Scientist: The target is a TniQ protein from Bacteroidota, or possibly one domain of it: MSDHSISIVPKISSYPEKIFKAQTILTWLVSENIVKPELSDCVLSIDSGYAVSEGARLITAYPDQLPFDLITNGLEVITERRVFYTGENGMEECICPHCKENIAQENWRFLNNWYKQLSDELICPLCNVGTEIHQFRFEPEWGFSDLGFTFWNWPLLKESFIASFKEKLGSDISIVYTHI

The starting minibinder is: MWEELKARFKKIDKKLDEIEKEFVELILASSSSKDRKKEIRRVRHKLRRVRYELYQEVLQYFIDNF

In silico complex, binder last:
Amino acid sequence: MSDHSISIVPKISSYPEKIFKAQTILTWLVSENIVKPELSDCVLSIDSGYAVSEGARLITAYPDQLPFDLITNGLEVITERRVFYTGENGMEECICPHCKENIAQENWRFLNNWYKQLSDELICPLCNVGTEIHQFRFEPEWGFSDLGFTFWNWPLLKESFIASFKEKLGSDISIVYTHI
Amino acid sequence: MWEELKARFKKIDKKLDEIEKEFVELILASSSSKDRKKEIRRVRHKLRRVRYELYQEVLQYFIDNF
């Protein structure tokens, strides 16, 4: 039993006007027939999402791998603060921008300040310097925002689609690949 | 520490697979209709939600305690 997801996450801890932007993005995806406009039980991390639709075939090089035969096949629109992590792939690298050390093997409590909404910074457990979380290099990528878009069991997305998404978000983004 | 977490995930996955198998067997034994596929998919989806929640609980535990 396994599921995977692709999350598109702005590199902004608190996204300005996130509800309006989420609605704008959703309207775009529905207008392109990428997802269905009706909410359904097609996602895992929240109560409901937007099921895959036929236009999704145009935004992947692997349309035959789209999850039309699964119930878990939809888009989650996340508008609350969340750590978008990799699931079983964990954290191989997390490079501190100040001391340049890899802290992935340290106690992960350094994520607590961000996770509990106490700060947008991590305090490096090795050098004790606080730095904004998106300045740390996570490999594979993790996402940290209160706005995110998670596609359950979709194949790889075309670079052109990701570029359009980034343009509409108006910021740098993380693409988070999650396996569970 | 993370390697130990991976081993625990594998044990949890095995238990969930066993539970899934039991539910599928019950559906096959109790239904003779084509609705079996729909019910099996629904049970699998619910178990996938449980699995997701367990992954989130373990991540939360690590962030809080380690």

Colleague: Every structure and binding outcome here comes from computation, with no experimental measurement behind it.

Scientist: What does R41M do in the binder's second helix?

Colleague: It is predicted to be neutral. Arginine and methionine both rest against target I71, so the greasy stretch of either side chain seems sufficient. The starting design remains the parent, the best so far and the basis for the next mutant.

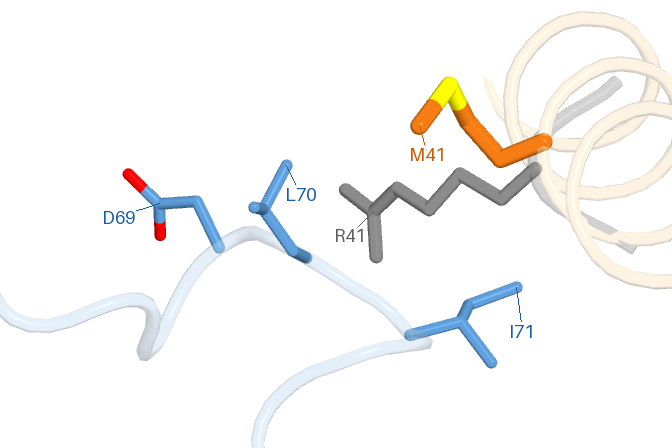
R41M near target D69, L70 and I71, with the old side chain gray, the new one orange and target residues blue. These views use one predicted model apiece and draw its polar contacts as dashes; the discussion ignores those that don't recur across predictions.

Scientist: And D17T, in the first helix?

Colleague: Predicted affinity is about the same. Binder D17 hydrogen-bonds to the backbone of target M1, while the shorter-reaching threonine finds no lasting partner. That bond appears dispensable, and the parent is unchanged.

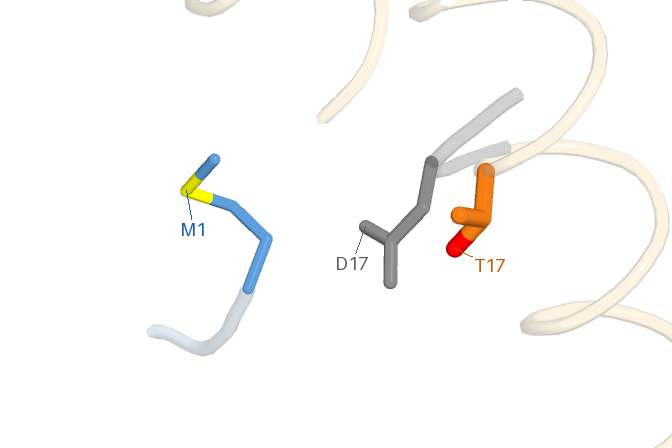
D17T beside target M1.

Scientist: Suppose R49W and Y52K go into the second helix together.

Colleague: The pair is computed to be neutral and is not kept. Binder R49 forms a salt bridge with target D41 and hydrogen-bonds to the neighboring backbone. Tryptophan gives that up to lie against target L44, S45 and I46. Lysine at 52 retains most of the tyrosine's packing and bonds to the backbone of target L44, but brings positive charge near target R82. Gains and losses may cancel.

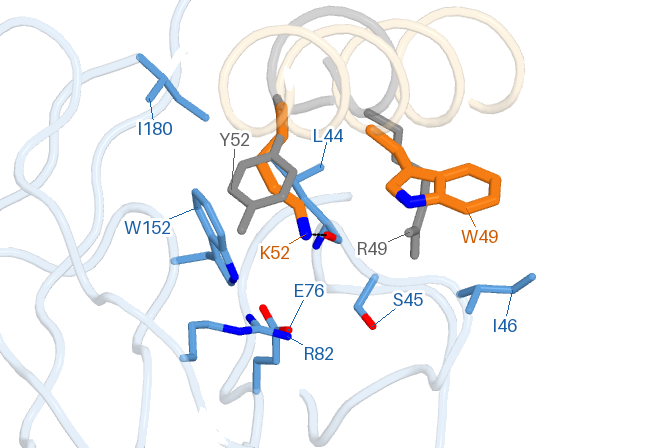
R49W and Y52K among target L44, S45, I46, R82, W152 and I180.

Scientist: What about R49K with D64L, farther along that helix?

Colleague: This mutant is expected to enhance affinity, and it becomes the parent. Lysine keeps the salt bridge to target D41 and the packing on L44, though its backbone bonding shifts to target S45. At binder position 64, aspartate's salt bridge with target K116 gives way to leucine lying against Y115 and K116, with a backbone hydrogen bond to N112. Leucine suits an aromatic ring and a lysine's hydrocarbon stem, but neither substitution can be credited separately.

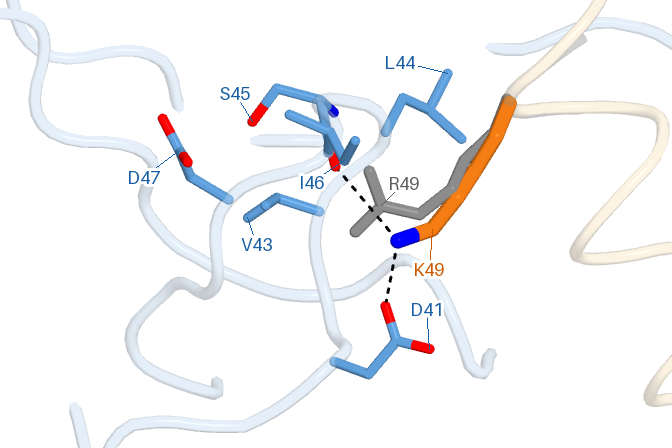
R49K with target D41 and the stretch from V43 to D47.

Scientist: How does R51K fare, in the middle of the second helix?

Colleague: It is favored by the calculation and carried forward. Arginine hydrogen-bonds to the backbone of target M1 and I180 and packs against both. Lysine keeps only the bond to M1 and the packing on I180, while binder L47 gains contact with target M1 and binder Y55 with target E88. Perhaps the slimmer side chain lets its neighbors settle, since its own contacts don't explain the gain.

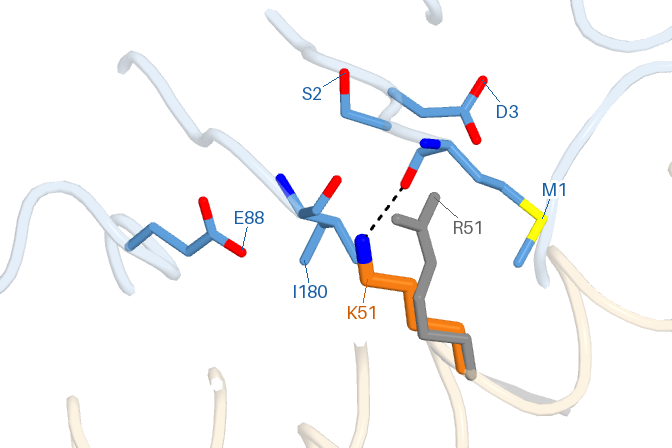
R51K amid target M1, S2, D3, E88 and I180.

Scientist: Does Q60E, later in that helix, make a difference?

Colleague: It is predicted to be neutral, so Q60 stays. Glutamine and glutamate are nearly the same shape, and both lie against target Y115 and hydrogen-bond to it. The added charge seems to matter little.

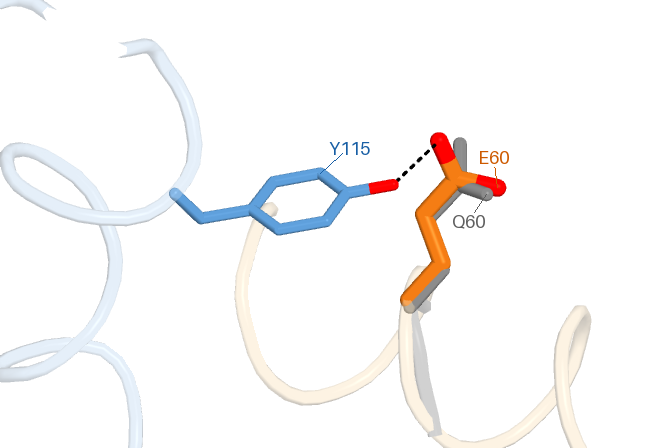
Q60E next to target Y115.

Scientist: Back in the first helix, what happens with F9N?

Colleague: Predicted affinity hardly moves. The phenylalanine ring leans on target Y85, which the small, polar asparagine only grazes. Meanwhile binder Y55 gains a backbone hydrogen bond to target Y85, and binder L59 reaches target V83, possibly compensating. The parent keeps F9.

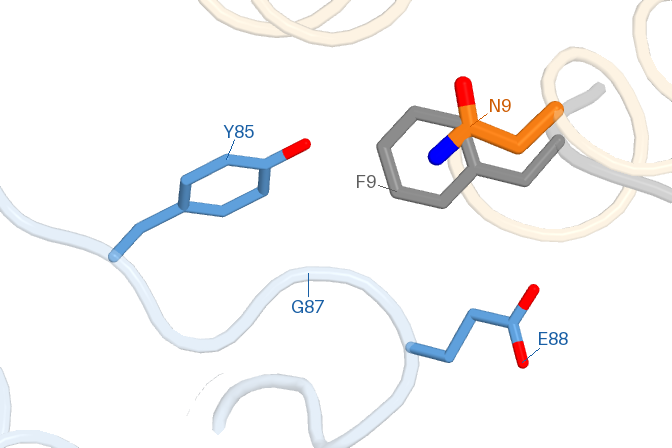
F9N near target Y85, G87 and E88.

Scientist: Take M1H at the binder's N-terminus, along with E20W in the first helix.

Colleague: That combination is computed to be unfavorable and is dropped. The binder's methionine lies against target N107 and W108, whereas histidine hydrogen-bonds to N107 but leaves W108. Binder E20 only brushes target M1, and tryptophan there makes no stable contact. Losing nonpolar cover on W108 is a plausible cost, but either substitution could be responsible.

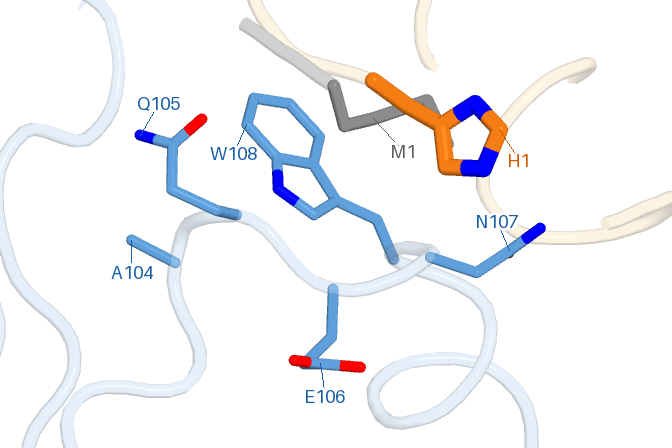
M1H beside target residues A104 through W108.

Scientist: What is the outcome for L59E in the second helix?

Colleague: It is strongly disfavored by the calculation, so L59 stays. Leucine nestles among target Y85, W108 and W142, and glutamate holds on to Y85 alone. Binder F9, K51 and Y55 also lose packing contacts. This aromatic patch probably cannot repay the cost of pulling a carboxylate out of water.

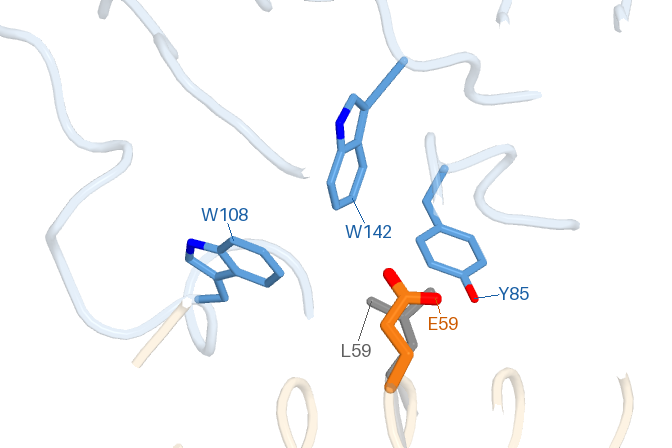
L59E facing target Y85, W108 and W142.

Scientist: And returning to position 49, with K49D?

Colleague: Predicted affinity is far lower, and the parent keeps its lysine. Aspartate still touches target L44 but loses the salt bridge to D41 and the hydrogen bond to the S45 backbone. Uncharged tryptophan was tolerated here alongside Y52K, so the missing bridge may be only part of it. Placing an acid near target D41 likely adds repulsion.

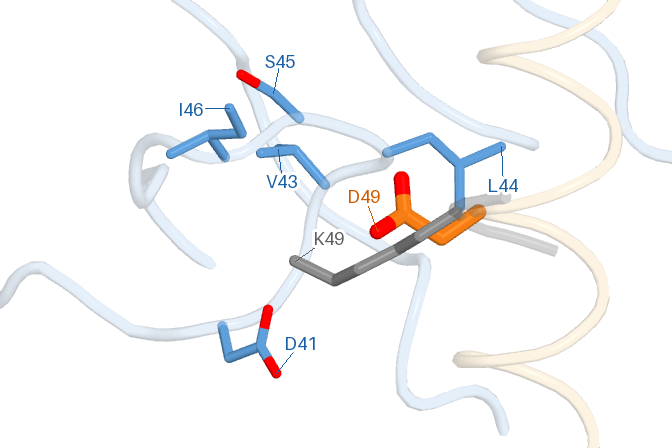
K49D near target D41, V43, L44, S45 and I46.

Scientist: How about F66Y at the binder's C-terminus?

Colleague: The calculation is indifferent, and F66 stays. Phenylalanine makes a backbone hydrogen bond with target N107, and tyrosine makes such bonds with both N107 and R109. These involve the main chain, which may be why an extra ring hydroxyl counts for little.

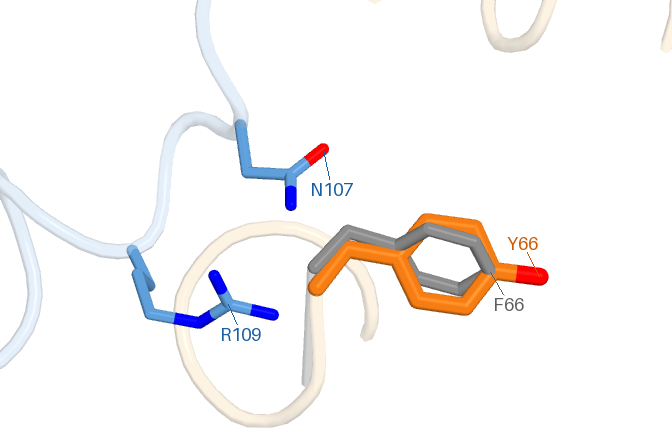
F66Y with target N107 and R109.

Scientist: What does R48M do in the second helix?

Colleague: It is predicted to be beneficial, and this mutant is the new parent. Arginine touches target M1 and forms a salt bridge with D3. Methionine gives up the bridge but fits against target M1, S2, D3, L44 and I180. Binder K51 also gains a salt bridge with target E88. A flexible nonpolar chain apparently fills this partly greasy site better than a charged one.

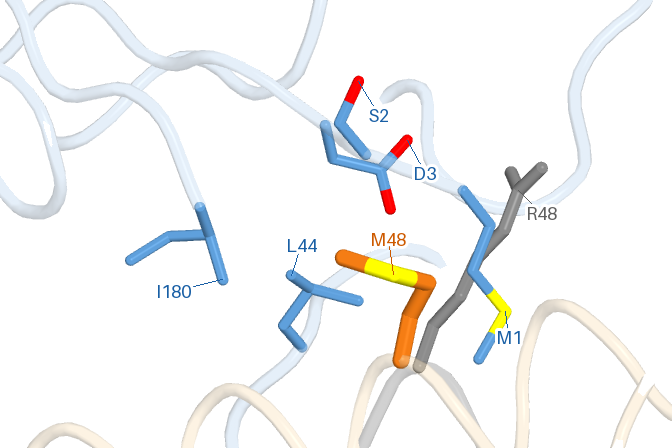
R48M among target M1, S2, D3, L44 and I180.

Scientist: Consider K38F, earlier in the same helix.

Colleague: That is expected to reduce affinity, so it is set aside. Lysine has no persistent target contact, and phenylalanine merely skims target I71. The contacts don't account for the loss, though a largely exposed ring may be a poor replacement for a well-hydrated lysine.

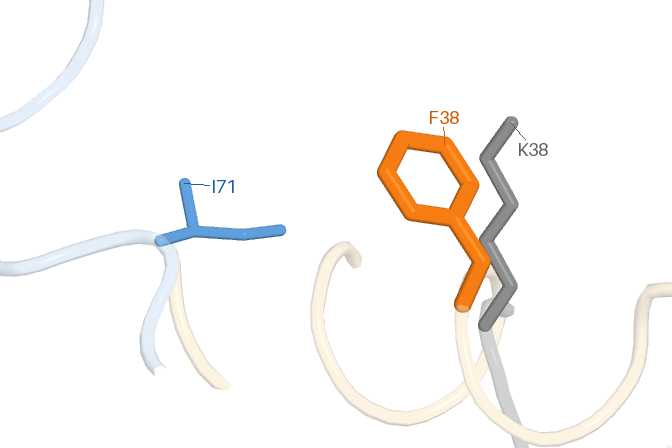
K38F near target I71.

Scientist: And K38F combined with F66G?

Colleague: The double mutant is disfavored by the calculation relative to the parent, and is not kept. This time binder F38 does pack against target I71. Glycine at the binder's end keeps the backbone bond to target N107 but lacks the one F66 makes to R109 in the current parent. Since K38F is computed to be unfavorable alone, the glycine's share is unclear.

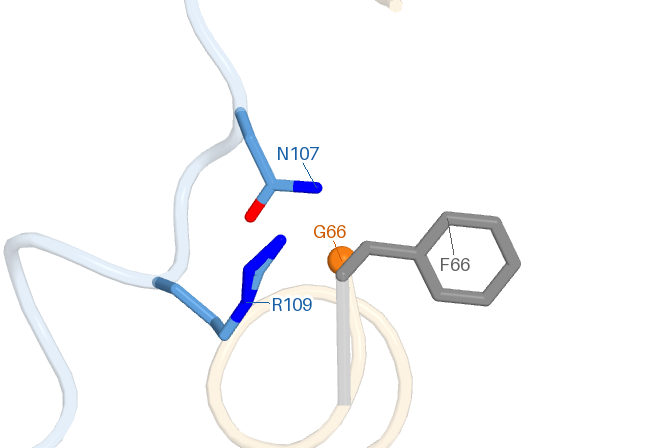
F66G beside target N107 and R109.

Scientist: What comes of E53Q with F62M, both in the second helix?

Colleague: Predicted affinity is lower, and the parent stands. Neither residue at binder position 53 steadily engages the target. Binder F62 only grazes target R109, while methionine there settles onto W108. However, binder M1 and L5 both lose contact with target W108, and binder M1 also leaves N107. The new contact may come at their expense.

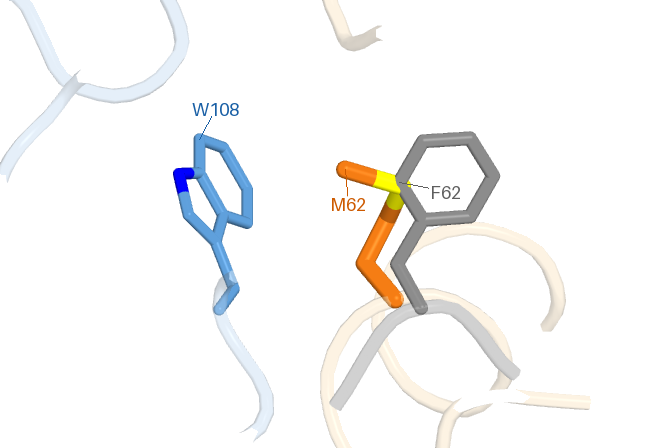
F62M against target W108.

Scientist: How does L64A compare with the parent?

Colleague: It is computed to be neutral, so L64 stays. Alanine gives up the packing on target Y115 and K116 and the backbone bond to N112, and only brushes R109 and N112. Leucine's packing thus seems nonessential. The earlier predicted gain might instead reflect removing the aspartate, or R49K.

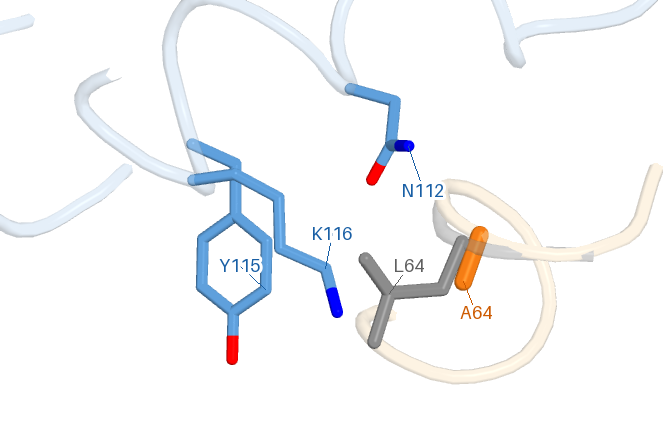
L64A near target N112, Y115 and K116.

Scientist: And F62M paired with N65Y, at the end of the second helix?

Colleague: It is predicted to be deleterious and is dropped. Binder N65 has only glancing contact with target R109, and tyrosine finds no steady partner. Methionine again takes up target W108 as binder M1 and L5 leave it. That recurring pattern casts suspicion on F62M, though it never appears alone.

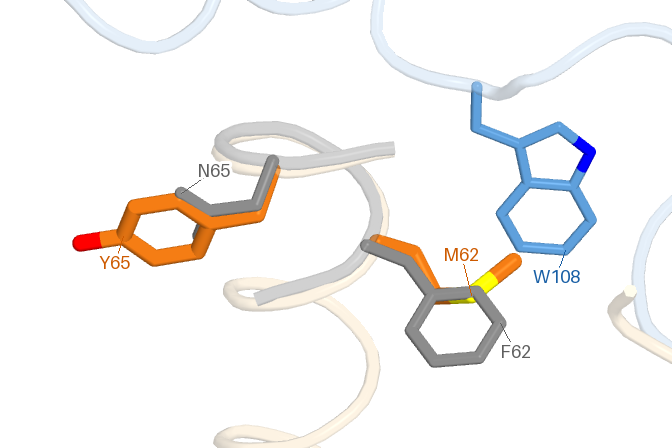
F62M and N65Y, shown with target W108.

Scientist: Which design is best overall?

Colleague: The one carrying R48M, R49K, R51K and D64L. Its predicted affinity is far higher than the starting design's, and its interface is modelled with confidence. The sequence is: MWEELKARFKKIDKKLDEIEKEFVELILASSSSKDRKKEIRRVRHKLMKVKYELYQEVLQYFILNF

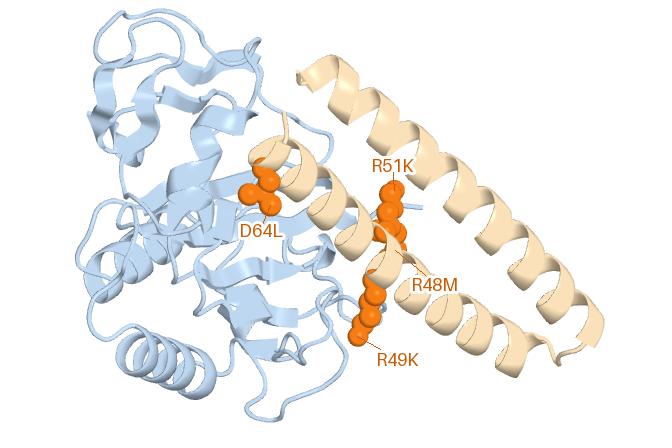
The final complex, with the target pale blue, the binder pale orange and the side chains that differ from the start as orange spheres.

Scientist: So what does this target want from a binder?

Colleague: The predictions favor nonpolar side chains at two sites along the second helix. Binder L59 covers target Y85 and W108, with binder M1, W2 and L5 also gathered around W108. Binder M48 fits among target M1, L44 and I180, beside binder Y52 on target L44 and W152. Lysines suit the nearby acids, with binder K49 meeting target D41 and binder K51 meeting target E88. Binder H45 on target D41 and T72, Y55 on target I180, and I63 on target L111 and Y115 also carry the modelled interface, though no mutant tests them.

Binder positions 9, 17, 41, 60, 64 and 66 tolerate at least some change. The calculations argue most strongly against an acid at 49 or 59, plainly against phenylalanine at 38, and more tentatively against substitutions that draw the binder's N-terminal residues off target W108.